Interviewer: What is the target here, and which part of it does the binder sit on?

Designer: It is a STAS domain-containing protein from Pseudomonadota, possibly shown as just one domain. The site is made mostly of helices, with some loop residues. It has a greasy surface edged by charged groups.

Interviewer: Here are the sequences, first the target and then the starting binder, a minibinder of 94 residues.
Target: MIALEGDVLRVSGAMRLPEAGALRDKGLALLKSARSIDLSGVNDVDSSAIAVLLAWERASVGPGGPLPVTGAPAGLTSLARLYEVSSFCGLDAEASVAS
Starting binder: MSESAAERILRRIRSGADAEDDPEARYRAAAEELEEQLEDSESAPLYDLLGLVYAKAGDRESLLSLRDRLRERAAEGSSLEEAVEVVEEYLEEQ

The two are predicted to dock like this:
Amino acid sequence: MIALEGDVLRVSGAMRLPEAGALRDKGLALLKSARSIDLSGVNDVDSSAIAVLLAWERASVGPGGPLPVTGAPAGLTSLARLYEVSSFCGLDAEASVAS
Amino acid sequence: MSESAAERILRRIRSGADAEDDPEARYRAAAEELEEQLEDSESAPLYDLLGLVYAKAGDRESLLSLRDRLRERAAEGSSLEEAVEVVEEYLEEQ
Repeated sequence: MIALEGDVLRVSGAMRLPEAGALRDKGLALLKSARSIDLSGVNDVDSSAIAVLLAWERASVGPGGPLPVTGAPAGLTSLARLYEVSSFCGLDAEASVAS
Repeated sequence: MSESAAERILRRIRSGADAEDDPEARYRAAAEELEEQLEDSESAPLYDLLGLVYAKAGDRESLLSLRDRLRERAAEGSSLEEAVEVVEEYLEEQ
């Protein structure tokens, strides 16, 4: 599930390969009105979750810069570190804010 | 204690590369994992990540091959035109 709640793009459930295309497209449509991305409801991820975040953040860099991501599950942050793309996914901003 | 999809992927990539000694080997292992996932189903977001991983590995030849694959699939009607653009940008950065 993906929805815009105020200015927060909220995702819940699985972010895996079968869901990736729909999540990418729906999120791109909603990002114009978003100021952050909340993944606290996400409970299952694979590498496609990183790909979806990269697509969303790539689309948002021109007009407003990278959107911060909050509530990312540990599997997602570990994959982002493995690919060395945490800053491209808005995860570095979360770490800076959270500390 | 079942292993999540993310944990399985991390274990496979780490076992295929010594992360302390060879970052390029780690990126190649990640690319191999992504190629395996794409054999089962086509995903424009996953192609974008594959392009990034090849770019981080400095593997221009694989990026060129990926670009050509994506151009062909887009011409066949797949929705991959944006993935072509992403890979082309990575090639310009090489």

Designer: On the target, Leu17, Ala51, Leu79, Leu82 and Tyr83 give the greasy surface, while Arg24, Arg58 and Glu84 supply charge. The binder covers them mainly with its helices 1, 2 and 3, and helix 5 reaches the two arginines. All structures and effects discussed here are a prediction model's expectations, not measurements, and real binding may differ.

Interviewer: The first variant carries p.Ser41Ala, in a binder loop. What does it do?

Designer: Predicted binding is essentially unchanged, so the starting design stays the best design so far. Ser41 only grazes the target's Leu17, and Ala41 does the same. The lost hydroxyl had no modelled partner on the target, which probably explains the small effect.

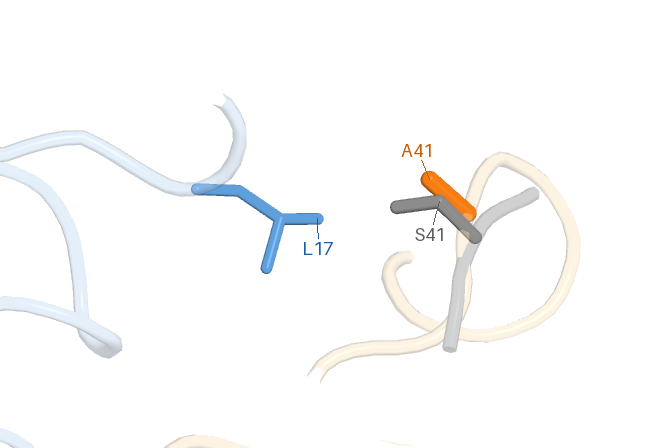
Close-up of p.Ser41Ala beside the target's Leu17, with the old side chain in gray, the new one in orange and the target residue in blue. The close-ups each come from a single predicted structure, whose polar contacts are dashed; the discussion ignores those that don't recur across predictions.

Interviewer: Next is p.Val53Ala, in binder helix 3.

Designer: Predicted binding is weaker, and the mutation is dropped. Val53 rests against the target's Tyr83, whereas the model cannot place Ala53 with confidence. The smaller side chain likely offers the tyrosine ring too little surface.

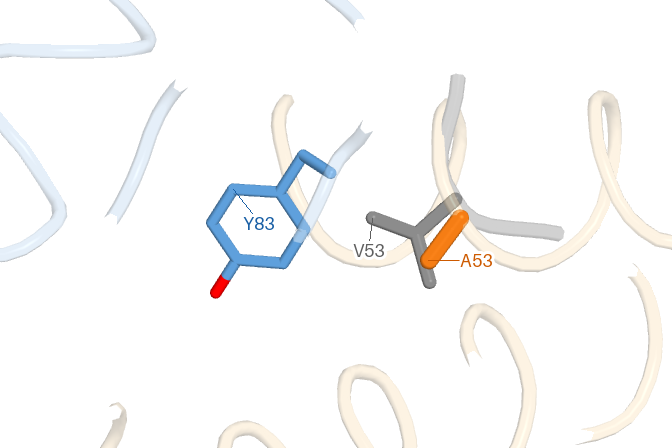
Close-up of p.Val53Ala near the target's Tyr83.

Interviewer: And p.Tyr27Arg, in binder helix 2?

Designer: This one is favored by the calculation and becomes the best design so far. Tyr27 hydrogen-bonds to the target's Glu84; Arg27 forms a salt bridge with it instead. Opposite charges plausibly suit this spot better than a neutral phenol. Elsewhere, the binder's Leu34 now touches Tyr83 and its Ala5 touches Arg16, though Arg26 loses a hydrogen bond to the backbone of Leu82.

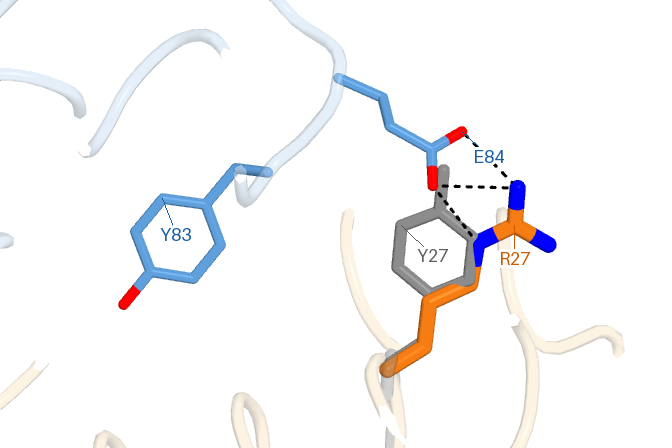
Close-up of p.Tyr27Arg with the target's Tyr83 and Glu84.

Interviewer: Leu34 is on helix 2 as well. What about p.Leu34Tyr?

Designer: It is strongly disfavored by the calculation, and Leu34 stays. The leucine lies against the target's Tyr83, but the model finds no reliable position for Tyr34. The larger, partly polar side chain may simply not fit where the leucine does.

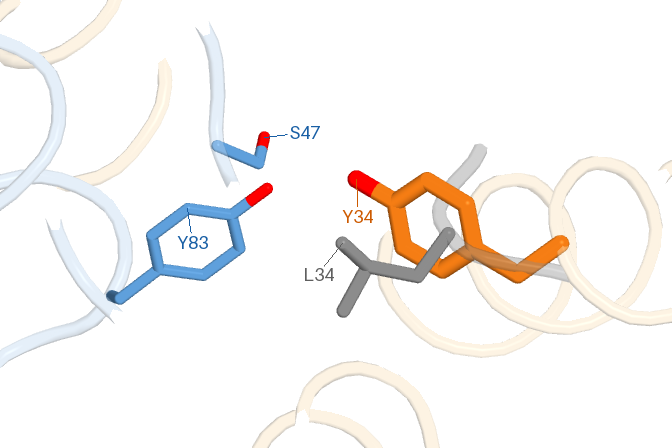
Close-up of p.Leu34Tyr, laid onto the earlier design's pose, with the target's Ser47 and Tyr83.

Interviewer: Now p.Glu82Asp, in helix 5, which keeps the charge but shortens the side chain.

Designer: Affinity is expected to hold steady, and the best design so far is kept as it is. Both Glu82 and Asp82 make a salt bridge with the target's Arg24. Keeping the negative charge seems to be enough here.

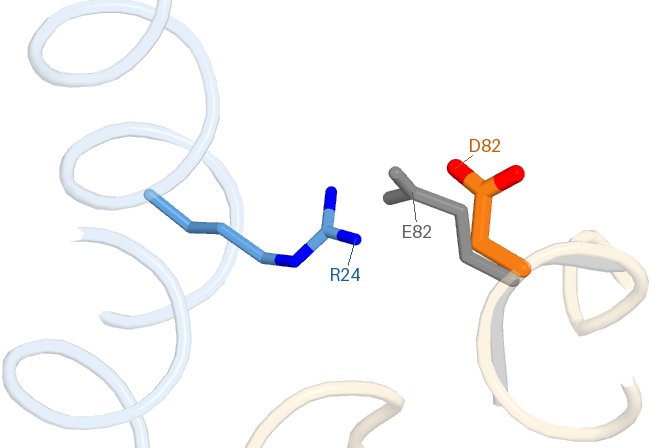
Close-up of p.Glu82Asp with the target's Arg24.

Interviewer: Back to helix 3, with p.Leu46Trp.

Designer: That is expected to reduce affinity, so Leu46 remains. The leucine touches the target's Leu17, Ser47 and Ser48; the tryptophan keeps Leu17 and Ser48 but loses Ser47. The binder's Asp48 gains a salt bridge with Arg58, yet Ala5 and Ser41 lose their contacts. The bulk of the indole is a likely cause.

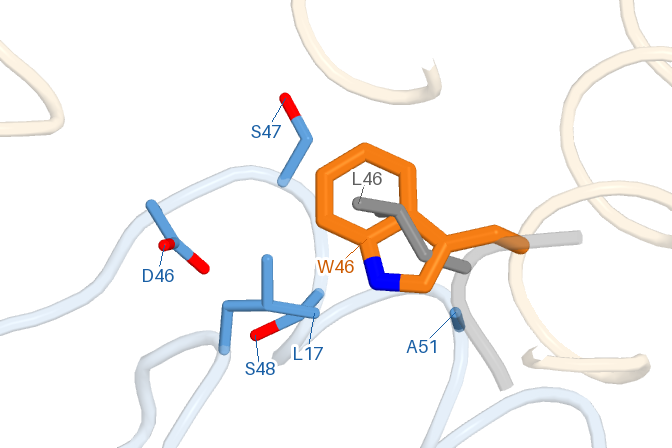
Close-up of p.Leu46Trp with the target's Leu17, Asp46, Ser47, Ser48 and Ala51.

Interviewer: One residue earlier in the same helix, there is p.Pro45Leu.

Designer: Predicted binding is stronger, and Leu45 joins Arg27 in the best design so far. The contacts do not make the reason obvious. Pro45 touches the target's Ala20, Gly21, Arg24, Ala51 and Val52, while Leu45 keeps only Ala20, Arg24 and Ala51. Some contacts by other binder residues are lost too, although Lys56 gains one with Phe88. What can be said is that the position stays greasy.

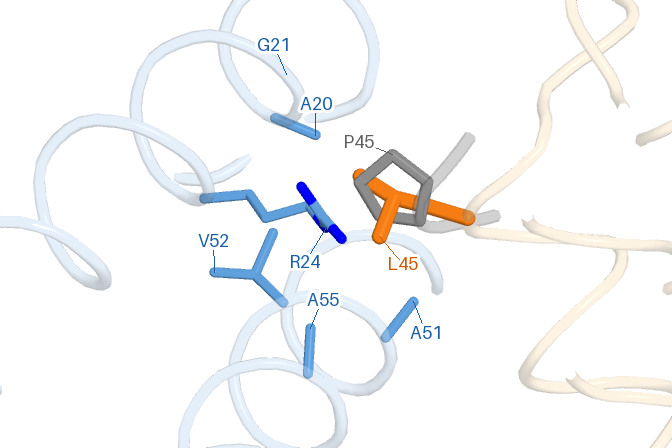
Close-up of p.Pro45Leu with the target's Ala20, Gly21, Arg24, Ala51, Val52 and Ala55.

Interviewer: What happens in helix 1 with p.Ile9Leu?

Designer: The calculation sees no real difference, and Ile9 is retained. Ile9 touches the target's Asp46 and Leu79, while Leu9 turns to Leu82 and Tyr83. The binder's Ala6 loses its backbone hydrogen bond with Val45, but Ala5 gains contacts with Asp46 and Leu79. These gains and losses may roughly cancel.

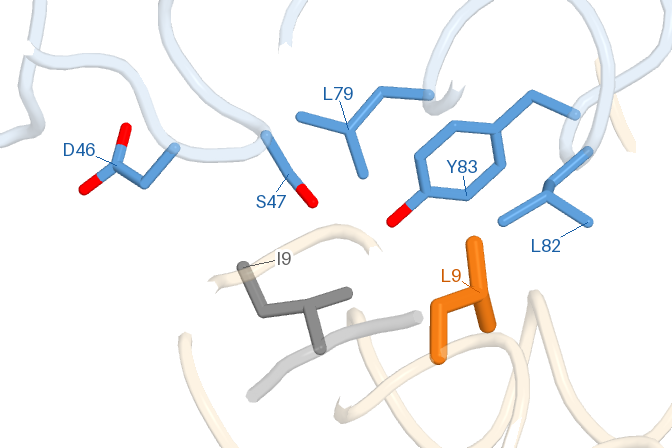
Close-up of p.Ile9Leu with the target's Asp46, Ser47, Leu79, Leu82 and Tyr83.

Interviewer: And p.Tyr54His, in helix 3?

Designer: Predicted binding barely moves, so the best design so far carries on without it. Neither Tyr54 nor His54 has a steady contact with the target, which fits the lack of effect.

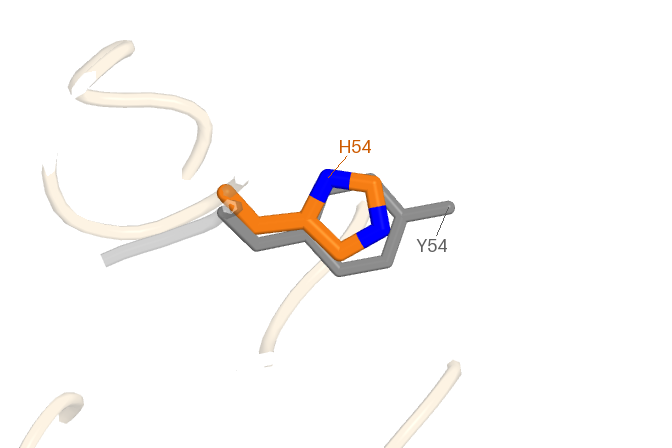
Close-up of p.Tyr54His, with no target residue close enough to be drawn.

Interviewer: The next variant, p.Leu49Gly, takes a whole side chain off helix 3.

Designer: Predicted binding is much weaker, and the mutation is rejected. Leu49 sits against the target's Ser47, Ile50 and Tyr83. Glycine has no side chain to replace those contacts, and it is not confidently placed either. Losing that greasy surface is the likely reason.

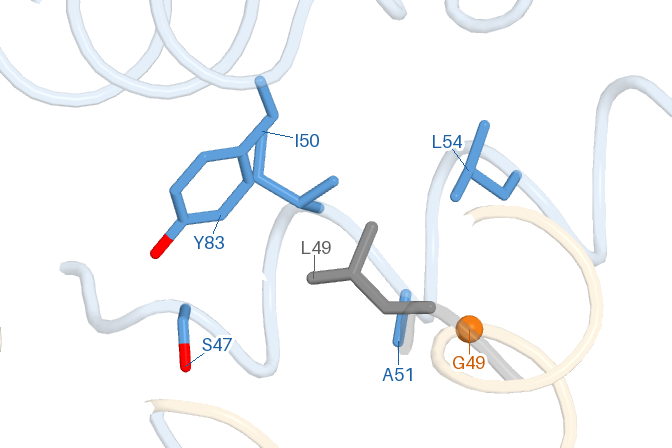
Close-up of p.Leu49Gly with the target's Ser47, Ile50, Ala51, Leu54 and Tyr83.

Interviewer: Then p.Lys56Arg, again in helix 3, swaps one positive charge for another.

Designer: It is expected to enhance affinity, and Arg56 is carried forward in the new best design so far. Lys56 lies against the target's Glu84 and Phe88. Arg56 keeps Phe88, and its side chain hydrogen-bonds to the backbone of Glu84. Arginine's greater capacity for hydrogen bonding may help. The binder's Leu49 and Val86 also pick up contacts, with Leu54 and Arg58.

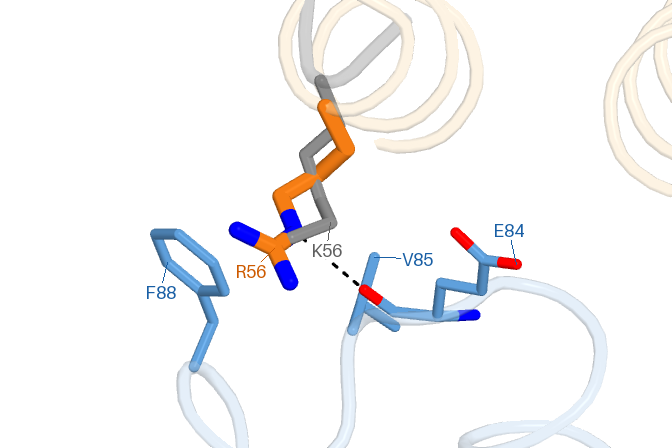
Close-up of p.Lys56Arg with the target's Glu84, Val85 and Phe88.

Interviewer: In helix 2, p.Gln37Met replaces a polar side chain with a greasy one.

Designer: The calculation disfavors it, and Gln37 stays. The glutamine hydrogen-bonds to the target's Ser47; Met37 touches Ser47 and Asp46 but cannot make that bond with its side chain. That loss is a plausible cause. Ala6 also loses its backbone hydrogen bond with Val45, but the same happens with p.Ile9Leu at no predicted cost.

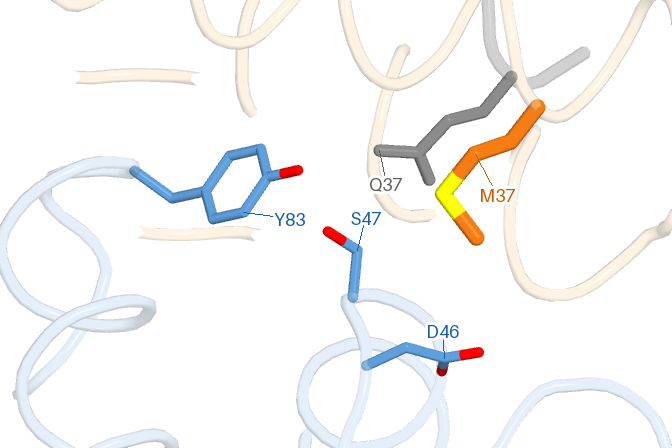
Close-up of p.Gln37Met with the target's Asp46, Ser47 and Tyr83.

Interviewer: Position 46 comes up again, this time as p.Leu46Phe.

Designer: Predicted binding is weaker, so leucine holds its place. Phe46 still touches the target's Ser47 and Ser48 but loses Leu17. As with tryptophan, a flat aromatic ring seems to suit this spot less well than leucine.

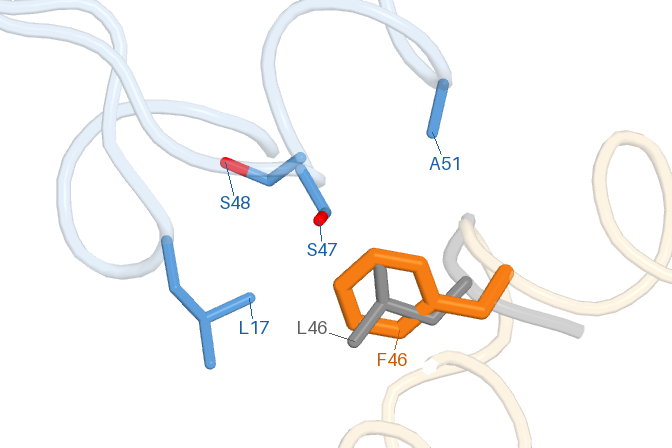
Close-up of p.Leu46Phe with the target's Leu17, Ser47, Ser48 and Ala51.

Interviewer: What about p.Pro23Glu, in helix 2?

Designer: That is expected to reduce affinity, and it goes no further. Pro23 has no steady contact with the target, whereas Glu23 puts a negative charge close to the target's Glu84. Repulsion between like charges is the probable explanation.

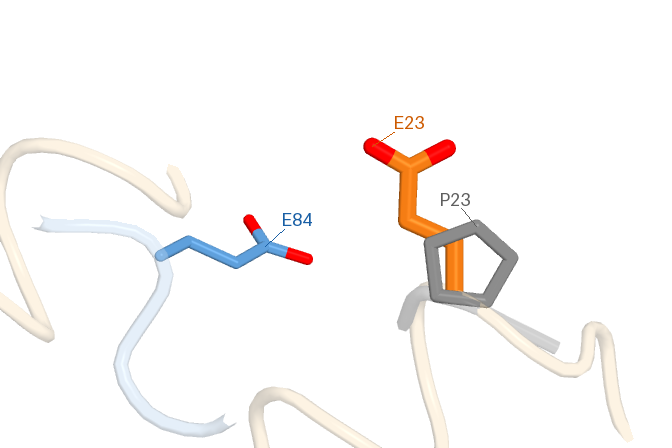
Close-up of p.Pro23Glu near the target's Glu84.

Interviewer: Position 45 now holds leucine. What does p.Leu45Tyr do there?

Designer: The calculation disfavors it heavily, and Leu45 is kept. Tyr45 still touches the target's Ala20 and Arg24 and adds Gly21, but it loses Ala51. The contact changes are too modest to explain so large a drop, though the tyrosine's size and hydroxyl may both count against it.

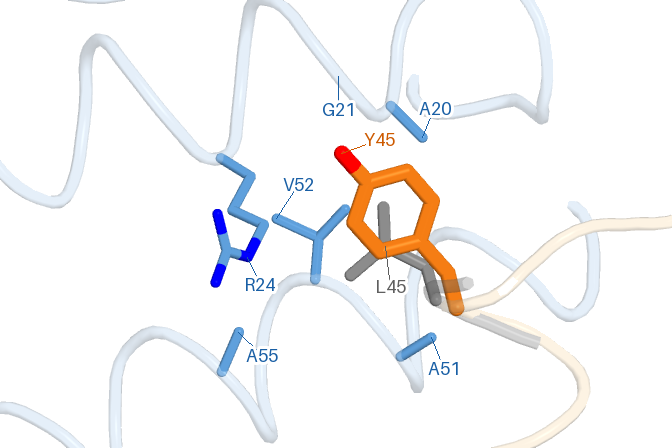
Close-up of p.Leu45Tyr with the target's Ala20, Gly21, Arg24, Ala51, Val52 and Ala55.

Interviewer: Also in helix 3, there is p.Asp48Tyr.

Designer: Predicted binding is weaker, and Asp48 remains. The aspartate makes a salt bridge with the target's Arg58. Tyr48 touches Leu54, Ala55 and Arg58, and its side chain hydrogen-bonds to the backbone of Leu54. Those additions apparently don't make up for the lost charge pair.

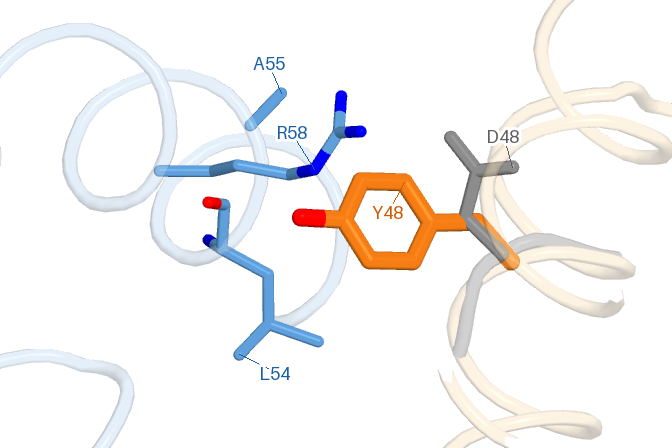
Close-up of p.Asp48Tyr with the target's Leu54, Ala55 and Arg58.

Interviewer: At the very start of the chain, what is the effect of p.Met1Ser?

Designer: Predicted binding is stronger, and Ser1 enters the best design so far. Neither Met1 nor Ser1 has a steady contact with the target, so the interface gives no explanation. I would not draw a rule from it.

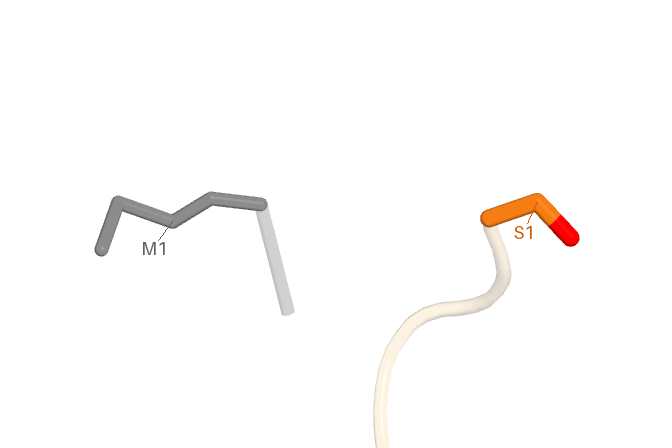
Close-up of p.Met1Ser, with the old binder laid onto the new pose and no target residue close enough to be drawn.

Interviewer: Position 9 returns as p.Ile9Thr.

Designer: It comes out about level, so the best design so far is unchanged. Thr9 keeps the contact with the target's Leu79 and loses the one with Asp46. Like the leucine variant, this suggests that position 9 is tolerant.

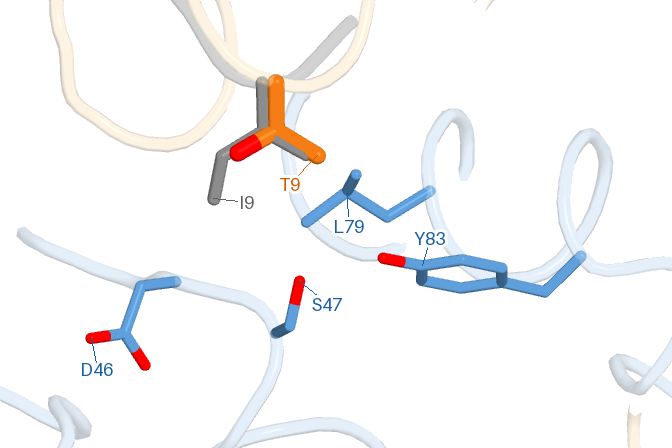
Close-up of p.Ile9Thr with the target's Asp46, Ser47, Leu79 and Tyr83.

Interviewer: And p.Leu45Gln, which puts a polar side chain at position 45?

Designer: Affinity is expected to fall, and Leu45 stays. The leucine touches the target's Ala20, Arg24, Ala51 and Val52; Gln45 keeps only Arg24. A polar side chain is probably a poor match for the greasy part of this patch.

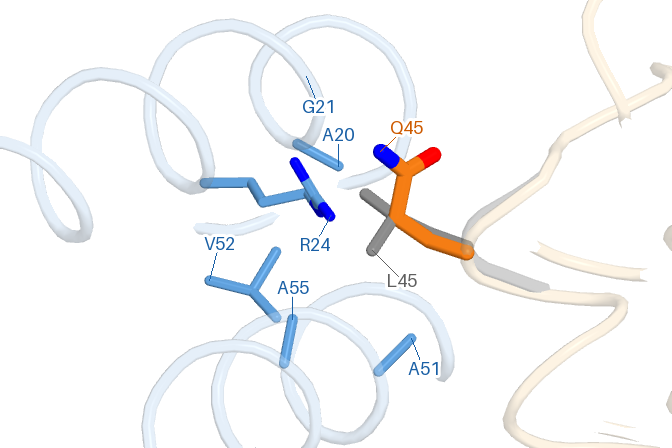
Close-up of p.Leu45Gln with the target's Ala20, Gly21, Arg24, Ala51, Val52 and Ala55.

Interviewer: Which design stands as the overall best, then?

Designer: It is the one combining p.Tyr27Arg + p.Pro45Leu + p.Lys56Arg + p.Met1Ser, and its predicted binding is much stronger than the starting design's.
Final binder: SSESAAERILRRIRSGADAEDDPEARRRAAAEELEEQLEDSESALLYDLLGLVYARAGDRESLLSLRDRLRERAAEGSSLEEAVEVVEEYLEEQ

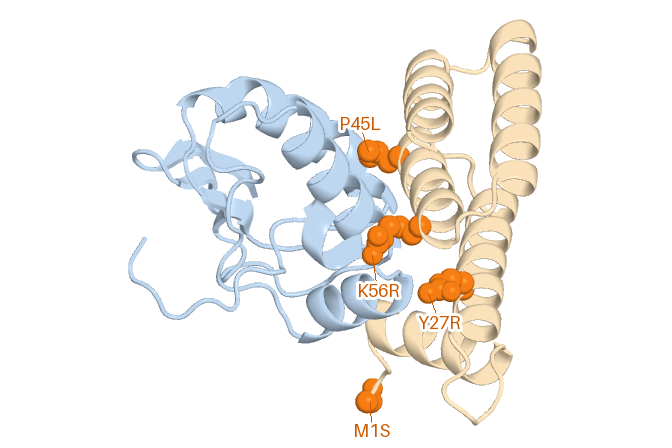
The whole final complex, with the target in pale blue, the binder in pale orange and the side chains that differ from the start shown as orange spheres.

Interviewer: What does this target want from a binder?

Designer: The predictions favor a greasy core on helices 2 and 3, with side chains of the right size. Leu34, Leu49 and Val53 meet the target's Tyr83, and each variant that replaces one of them is predicted to bind more weakly. Leu46 beats both larger aromatics beside Leu17 and Ser48. At position 45, leucine is preferred to proline, tyrosine and glutamine, so greasy but not bulky looks best.

Interviewer: And around that core?

Designer: Charges should match. Near the target's Glu84, the predictions favor arginine at positions 27 and 56 and disfavor glutamate at 23. Facing the target's arginines, Asp48 pairs with Arg58, while position 82 accepts either acid opposite Arg24. Gln37 is worth keeping for its hydrogen bond to Ser47. Position 9 is forgiving, as are 41 and 54 for the one change tried at each. What to avoid is cutting back the greasy contacts, forcing aromatics into leucine positions, or placing negative charge beside Glu84. The gain from Ser1 remains unexplained, and only an experiment can show whether any of these designs binds.